Biochemist: The target is small ribosomal subunit protein bS6 from Spirochaeta thermophila: MTSLAISLKMVRQAEKRRKTVRTYELVCVFRSEQELYAQGKQKTVEVLSKHEAQIQKEEDMGERQLAYQIKKQTRGHYYVWVFNAKPEIISKLEHDLKYIPEVLRFLVTRVDTK

The starting nanobody, numbered sequentially rather than by an antibody scheme, is: EVQLQASGGGFVQPGGSLRLSCAASGSTDSVFAIGWFRQAPGKEREFVSAIRAFGSGRSYYADSVKGRFTISRDNSKNTVYLQMNSLRAEDTATYYCAPIYLGPRGLEYDYWGQGTQVTVSS

Predicted complex (target, then binder):
């Protein structure tokens, strides 16, 4: 199976003007057990707040089957946030999310306005 | 397990249009996105476009096709379409559709199956 990670780099790029606020989307896959899902979601909101990300939208995508096991889980709870933030905080946000045990996977992409 | 079948290729003049279809069978519950990729002879396979398999279906495009190609999804037919407008000679390639999964190192894809040939020539 060939990784797509390099080709999606084209969607997410660091902006030259780091002071300009941009719109981003965060997709998270949480542990699906109700208490762990709630804890993972809360911790993720705290990370967003810590980095002054301004949430614009959120959508609960529900529990879905995983293509393969992640931390011995076959299902995960998908959740989406759209938020505004300075590009410089994105790598910091990703580093913090990596260490939330209830987050099985995440993906941050920039939302194009035009 | 999902199976994807690409179709709709053909011959077209520069500036012309084609619509490709990617029909899905099986479950897409584990699929993050369905993507289009292309490969011309002697070139590396490259990403073209993708549409997320859940929710309202956010779309992604390679810079080389933005504004010319539009990806869409018809859930009632389990089919993803790629509308290709303003075609150029450099769009000539075999086009493949594949499921994209969210893996430990980011998005991963499988390029199983036959592609559909698009040839743009005057």
């Amino acid at each position: 199976m060939t990784s797509l990670a390099i080709s999606l780099k084209m969607v997410r790029q660091a902006e030259k003007r780091r002071k300009t606020v941009r719109t981003y989307e965060l997709v998270c896959v949480f542990r699906s057990e109700q208490e762990l899902y709630a804890q993972g979601k809360q911790k993720t909101v705290e990370v967003l707040s810590k980095h002054e990300a301004q949430i614009q939208k959120e959508e609960d995508m529900g529990e879905r089957q995983l293509a393969y096991q992640i931390k011995k889980q076959t299902r995960g709870h998908y959740y989406v946030w759209v938020f505004n933030a300075k590009p410089e905080i994105i790598s910091k946000l990703e580093h913090d999310l990596k260490y939330i045990p209830e987050v099985l996977r995440f993906l941050v992409t920039r939302v194009d306005t035009k | 397990e999902v199976q994807l079948q690409a179709s709709g290729g053909g011959f077209v003049q520069p500036g012309g249009s084609l619509r490709l279809s990617c029909a899905a069978s099986g479950s897409t519950d584990s699929v993050f996105a369905i993507g289009w990729f292309r490969q011309a002879p002697g070139k590396e396979r490259e990403f073209v476009s993708a549409i997320r398999a859940f929710g309202s279906g956010r779309s992604y495009y390679a810079d080389s096709v933005k504004g010319r190609f539009t990806i869409s999804r018809d859930n009632s037919k389990n089919t993803v379409y790629l509308q290709m407008n303003s075609l150029r000679a450099e769009d000539t390639a075999t086009y493949y559709c594949a499921p994209i999964y969210l893996g430990p190192r980011g998005l991963e894809y499988d390029y199983w199956g036959q592609g559909t040939q698009v040839t743009v020539s005057s």

Structural biologist: All the structures and binding outcomes here are computed, not measured.

Biochemist: What does E108F in the binder's CDR3 do?

Structural biologist: The glutamate only grazes target L4 and Y68. Predicted affinity is essentially unchanged. The phenylalanine rests against Y68 without apparent benefit, so the starting design remains the incumbent.

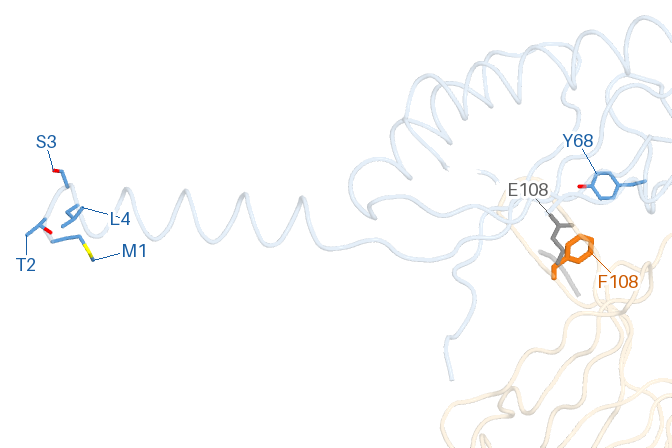
E108F near target L4 and Y68, with the old side chain gray, the new one orange and target residues blue. Each close-up shows one of several predicted models, with close polar atoms joined by dashes; the description keeps to bonds found in a majority of the models.

Biochemist: And S30L, in CDR1?

Structural biologist: The serine lies against target Q65 and A67. Predicted binding is far weaker, and the change is dropped. No reliable pose emerges, leaving the cause unclear.

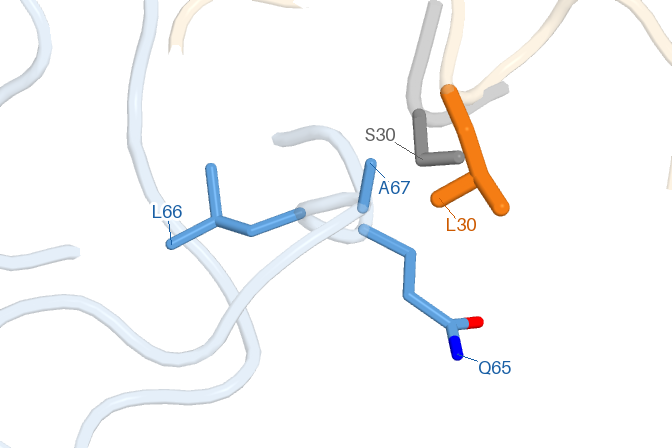
S30L beside target Q65, L66 and A67.

Biochemist: What about F32Y in CDR1 with L102I in CDR3?

Structural biologist: F32 touches target V27 and L107, while L102 meets target R105. The pair is expected to enhance affinity and becomes the incumbent. Y32 contacts target Y78 and L107, and I102 reaches target V29, Y78, R105 and L107. Fuller coverage of this largely hydrophobic sheet may help, though this variant cannot apportion the credit.

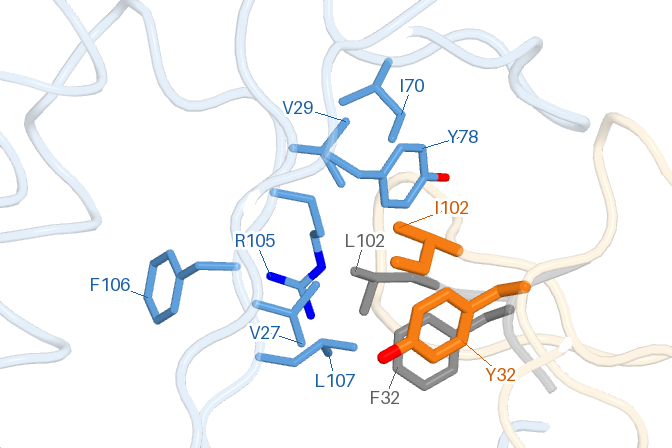
F32Y and L102I with target V27, V29, Y78, R105 and L107.

Biochemist: Suppose Y32W is combined with D110F in CDR3?

Structural biologist: Y32 sits against target Y78 and L107; D110 just brushes target Y68. Computed binding goes down sharply, so neither is kept. The pose shifts, W32 meets target V27, M61 and Y78, and F110 finds no stable partner. The larger ring may displace the binder, but either change could be responsible.

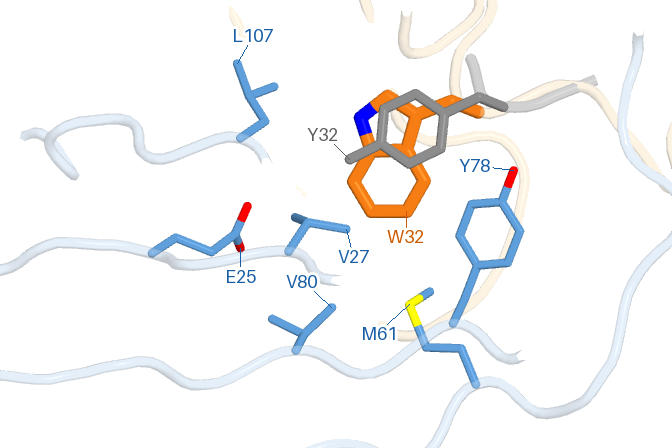
Y32W among target V27, M61, Y78 and L107.

Biochemist: How does G55L fare in CDR2?

Structural biologist: The glycine has only marginal contact with target E59 and M61. The variant is predicted to bind worse and is set aside. Leucine makes no lasting contact, and binder T28 loses its backbone hydrogen bond to target R64. The loop may need glycine's flexibility.

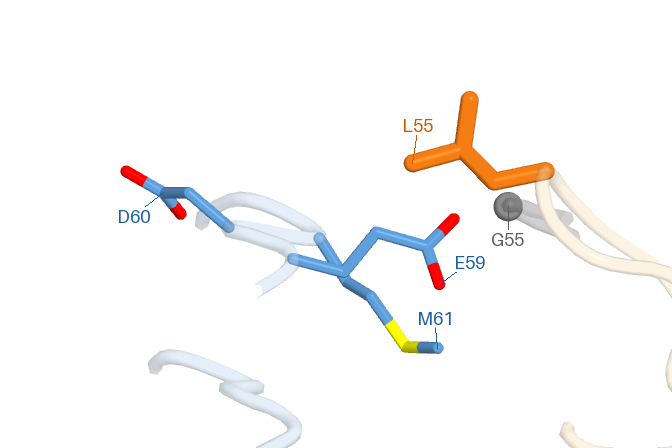
G55L near target E59, D60 and M61.

Biochemist: What of D29S in CDR1 plus L107G in CDR3?

Structural biologist: D29 hydrogen-bonds to target R64 through its own backbone, and to the backbone of target Q65. Binder L107 lies against the target's L107. Predicted affinity is much lower, and the incumbent stays. The pose moves, S29 retains only the R64 bond, and glycine scarcely reaches the target. Losing either the Q65 bond or the hydrophobic contact could explain it.

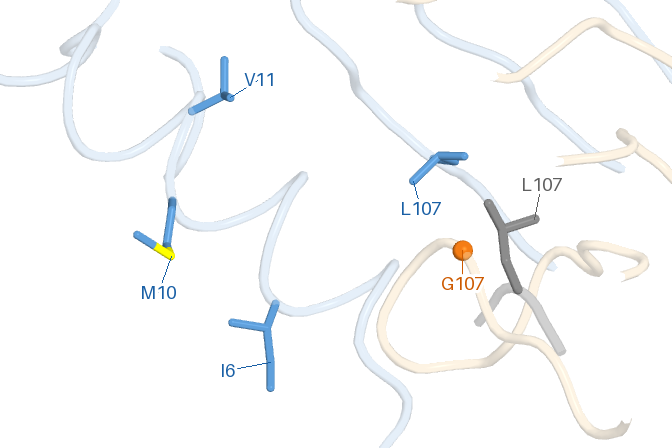
Binder L107G with target I6, M10, V11 and L107.

Biochemist: What happens with the reversion I102L?

Structural biologist: I102 contacts target V29, Y78, R105 and L107. Computed binding holds about level, and isoleucine is retained. Leucine touches just R105 and L107, yet seems to serve as well. That suggests F32Y supplied most of the earlier gain.

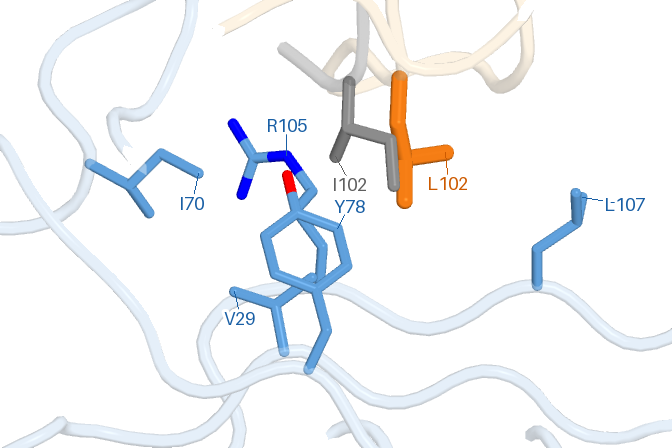
I102L with target V29, Y78, R105 and L107.

Biochemist: And its neighbor, with Y101I?

Structural biologist: The tyrosine leans on target A67 and Y68. Predicted binding is stronger, making this the incumbent. Isoleucine keeps those partners, while binder I102 trades target Y78 for V27, and binder P104 trades target Y68 for R105. A compact hydrophobic residue may let CDR3 settle more comfortably.

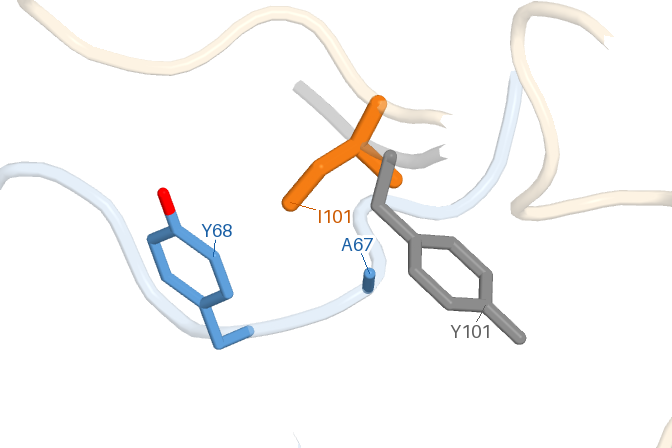
Y101I beside target A67 and Y68.

Biochemist: What comes of R52Y in CDR2 with R105W in CDR3?

Structural biologist: R52 forms a salt bridge with target E25 and touches M61; the binder's R105 has no consistent partner. The pair is expected to reduce affinity greatly and is discarded. Y52 hydrogen-bonds to E25 and still meets M61, while W105 remains unengaged. Binder R58 also loses its hydrogen bond to target T109. The missing charge at 52 is a plausible cause, though not isolated here.

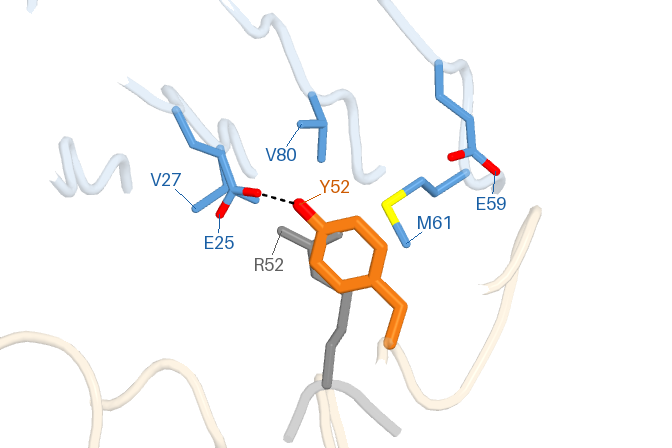
R52Y with target E25, E59 and M61.

Biochemist: Does the reversion Y32F matter?

Structural biologist: Y32 now lies against target V27 and Y78. Computed binding goes down, so tyrosine stays. Phenylalanine keeps both contacts, pointing to a role for the hydroxyl, although no hydrogen bond is evident to explain it.

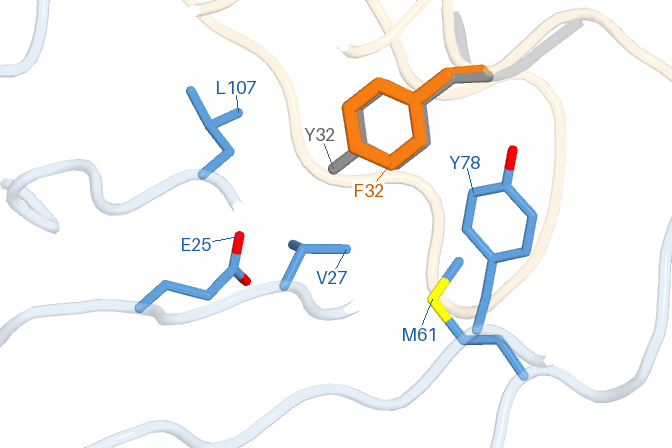
Y32F near target V27, M61 and Y78.

Biochemist: What about R52E?

Structural biologist: The arginine pairs with target E25 and rests on M61. This variant is predicted to bind far worse and is not kept. It has no dependable pose, but a carboxylate facing E25, with target E59 nearby, would probably be repelled.

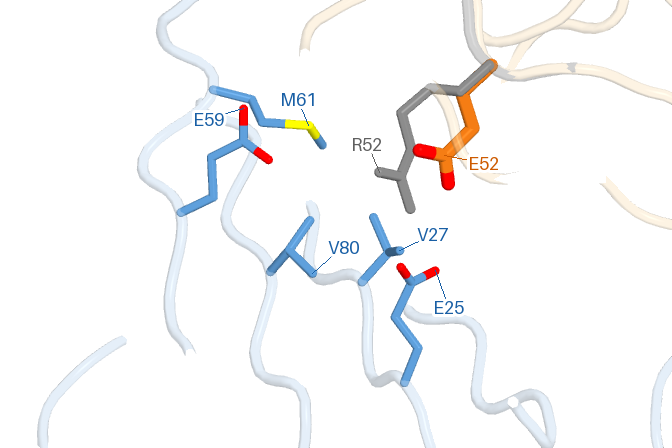
R52E, laid onto the incumbent's pose, near target E25, E59 and M61.

Biochemist: And I102V?

Structural biologist: The isoleucine currently touches target V27, R105 and L107. Predicted affinity is lower, so I102 remains. Valine retains only R105. It seems too short to cover the hydrophobic surface that both isoleucine and leucine reach.

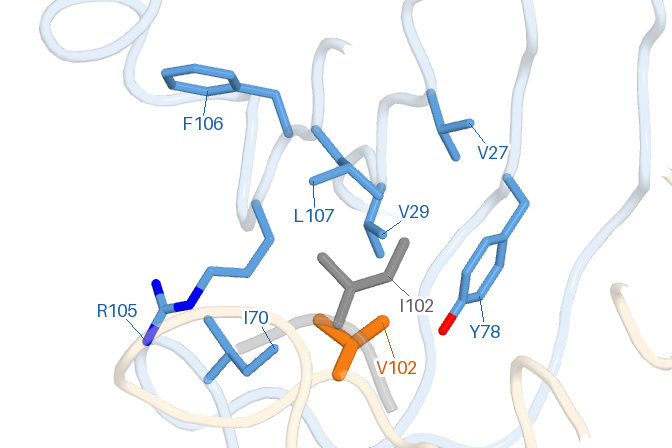
I102V with target V27, R105 and L107.

Biochemist: How do R52D and S56L behave together in CDR2?

Structural biologist: R52 engages target E25 and M61, and S56 hydrogen-bonds to target E59 through backbone and side chain. Computed binding drops steeply, and both are rejected. No trustworthy pose is found. Aspartate may be repelled by E25, and leucine lacks serine's hydroxyl, but their effects cannot be separated.

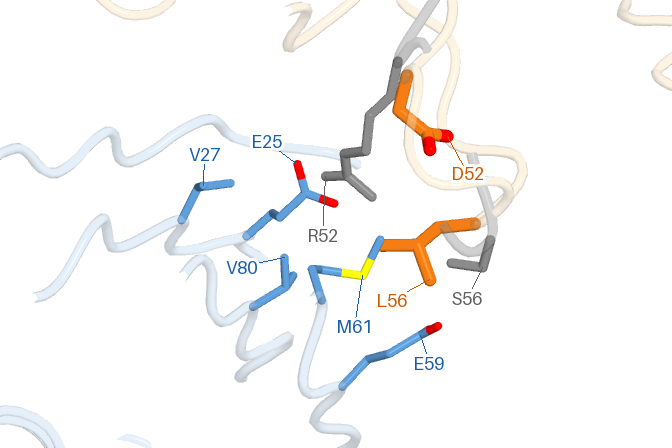
R52D and S56L near target E25, E59 and M61.

Biochemist: What does Y32L do?

Structural biologist: The ring it replaces contacts target V27 and Y78. Predicted binding is much weaker, so Y32 stays. The complex cannot be placed with confidence. Taken with the other variants, this suggests the site prefers tyrosine's shape and polarity to hydrophobicity alone.

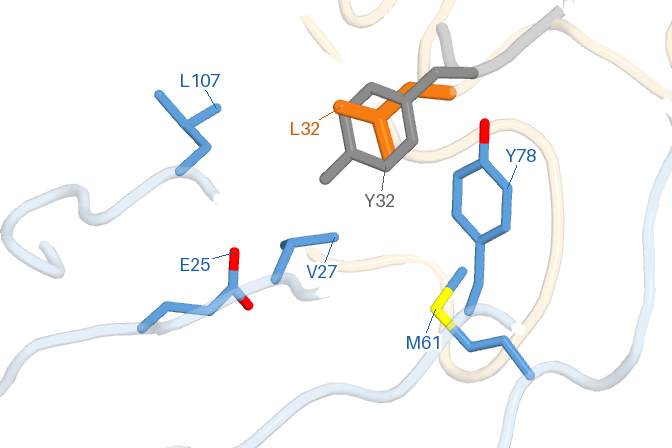
Y32L among target V27, Y78 and L107.

Biochemist: And S30W?

Structural biologist: S30 still touches target Q65 and A67. The change is expected to enhance affinity and joins the incumbent. Tryptophan lies against A67, and binder D29 gains contact with target R64, although binder T28 loses its bond there. The flat ring may suit this loop surface. Bulk alone cannot be the reason, given leucine's result in the starting design, and the contacts don't explain that contrast.

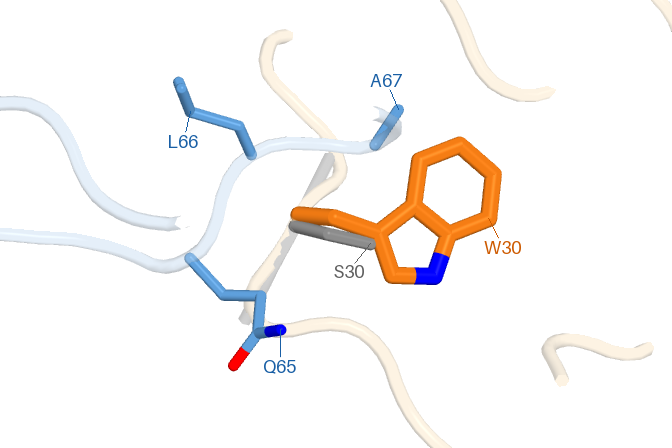
S30W beside target Q65, L66 and A67.

Biochemist: What about R58L in CDR2?

Structural biologist: R58 lies along target E25, forms a salt bridge with it, and hydrogen-bonds to target T109 and the R110 backbone. The variant is predicted to bind worse, so arginine is kept. Leucine touches target E25 and V111, but nonpolar contact apparently cannot replace that polar network.

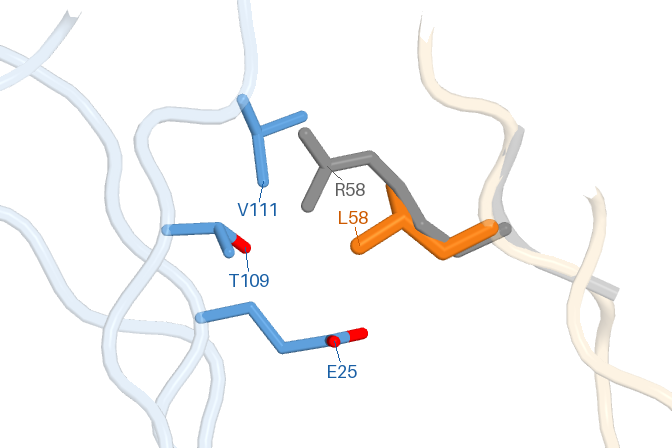
R58L near target E25, T109 and V111, with the old binder laid onto the new pose.

Biochemist: How does S56N compare?

Structural biologist: The serine hydrogen-bonds to target E59. Predicted affinity hardly moves, and the incumbent stands. Asparagine preserves the backbone and side-chain bonds and fits against E59, so either small polar donor seems adequate.

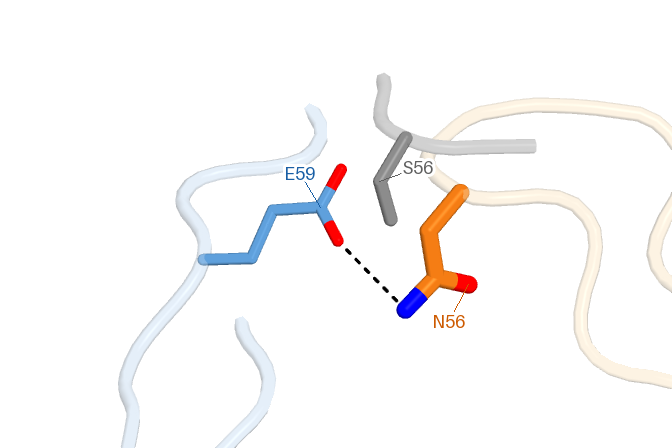
S56N beside target E59.

Biochemist: And R52T?

Structural biologist: Again, R52 bridges to target E25 and touches M61. Computed binding goes down, and the change is left out. Threonine keeps M61 but loses the salt bridge, and binder D29 loses its contacts with target Q65. A neutral residue appears less disruptive than an acid, while the positive charge still seems to matter.

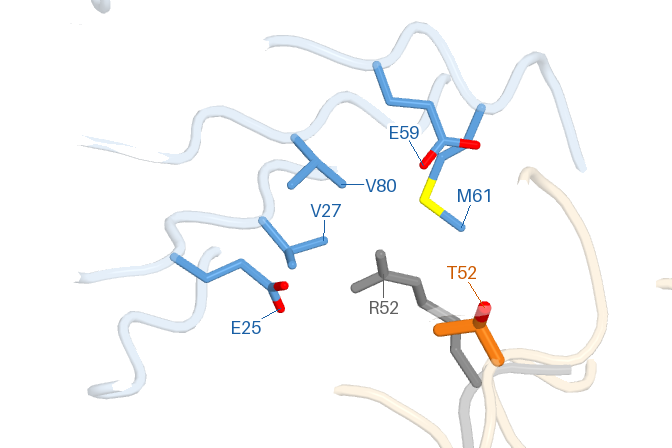
R52T with target E25, E59 and M61.

Biochemist: What happens with G103N in CDR3?

Structural biologist: The glycine only skims target Y68 and R105. Predicted binding is weaker, so glycine stays. Asparagine adds a hydrogen bond to Y68, so the contacts don't explain the loss. Perhaps the backbone just before binder P104 needs glycine's freedom.

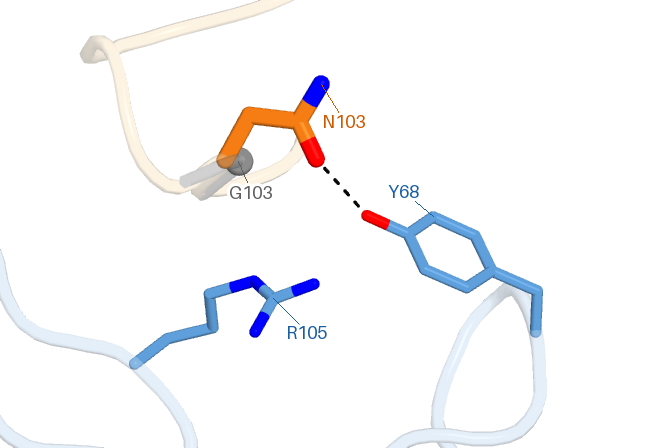
G103N near target Y68 and R105.

Biochemist: Which design comes out best overall?

Structural biologist: The one carrying S30W, F32Y, Y101I and L102I. It is predicted to bind far better than the start, with a confidently modelled interface: EVQLQASGGGFVQPGGSLRLSCAASGSTDWVYAIGWFRQAPGKEREFVSAIRAFGSGRSYYADSVKGRFTISRDNSKNTVYLQMNSLRAEDTATYYCAPIIIGPRGLEYDYWGQGTQVTVSS

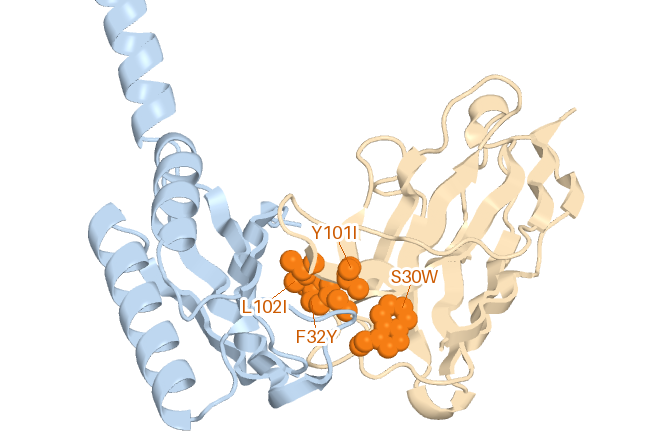
The final complex, with the target pale blue, the binder pale orange and side chains that differ from the start as orange spheres.

Biochemist: So what does this target want from a binder?

Structural biologist: The predictions favor hydrophobic coverage of its sheet: tyrosine at binder position 32 against target V27 and Y78, and isoleucine or leucine at 102 reaching target L107. Along the target's A67 and Y68 loop, they favor tryptophan at binder 30 and isoleucine at 101.

The acidic patch calls for arginines at binder 52 and 58, both paired with target E25, and serine or asparagine at 56 for target E59.

Other modelled contacts are less well tested. Binder D29 holds target R64 and Q65, binder F54 covers target M61, R64 and Y78, binder K66 pairs with target D112, and the two chains' L107 residues meet.

The predictions argue against an acid at binder 52, removing either arginine, leucine at 30, shortening 102, exchanging Y32 for a purely hydrophobic residue, and replacing the glycines at 55 and 103 with larger side chains.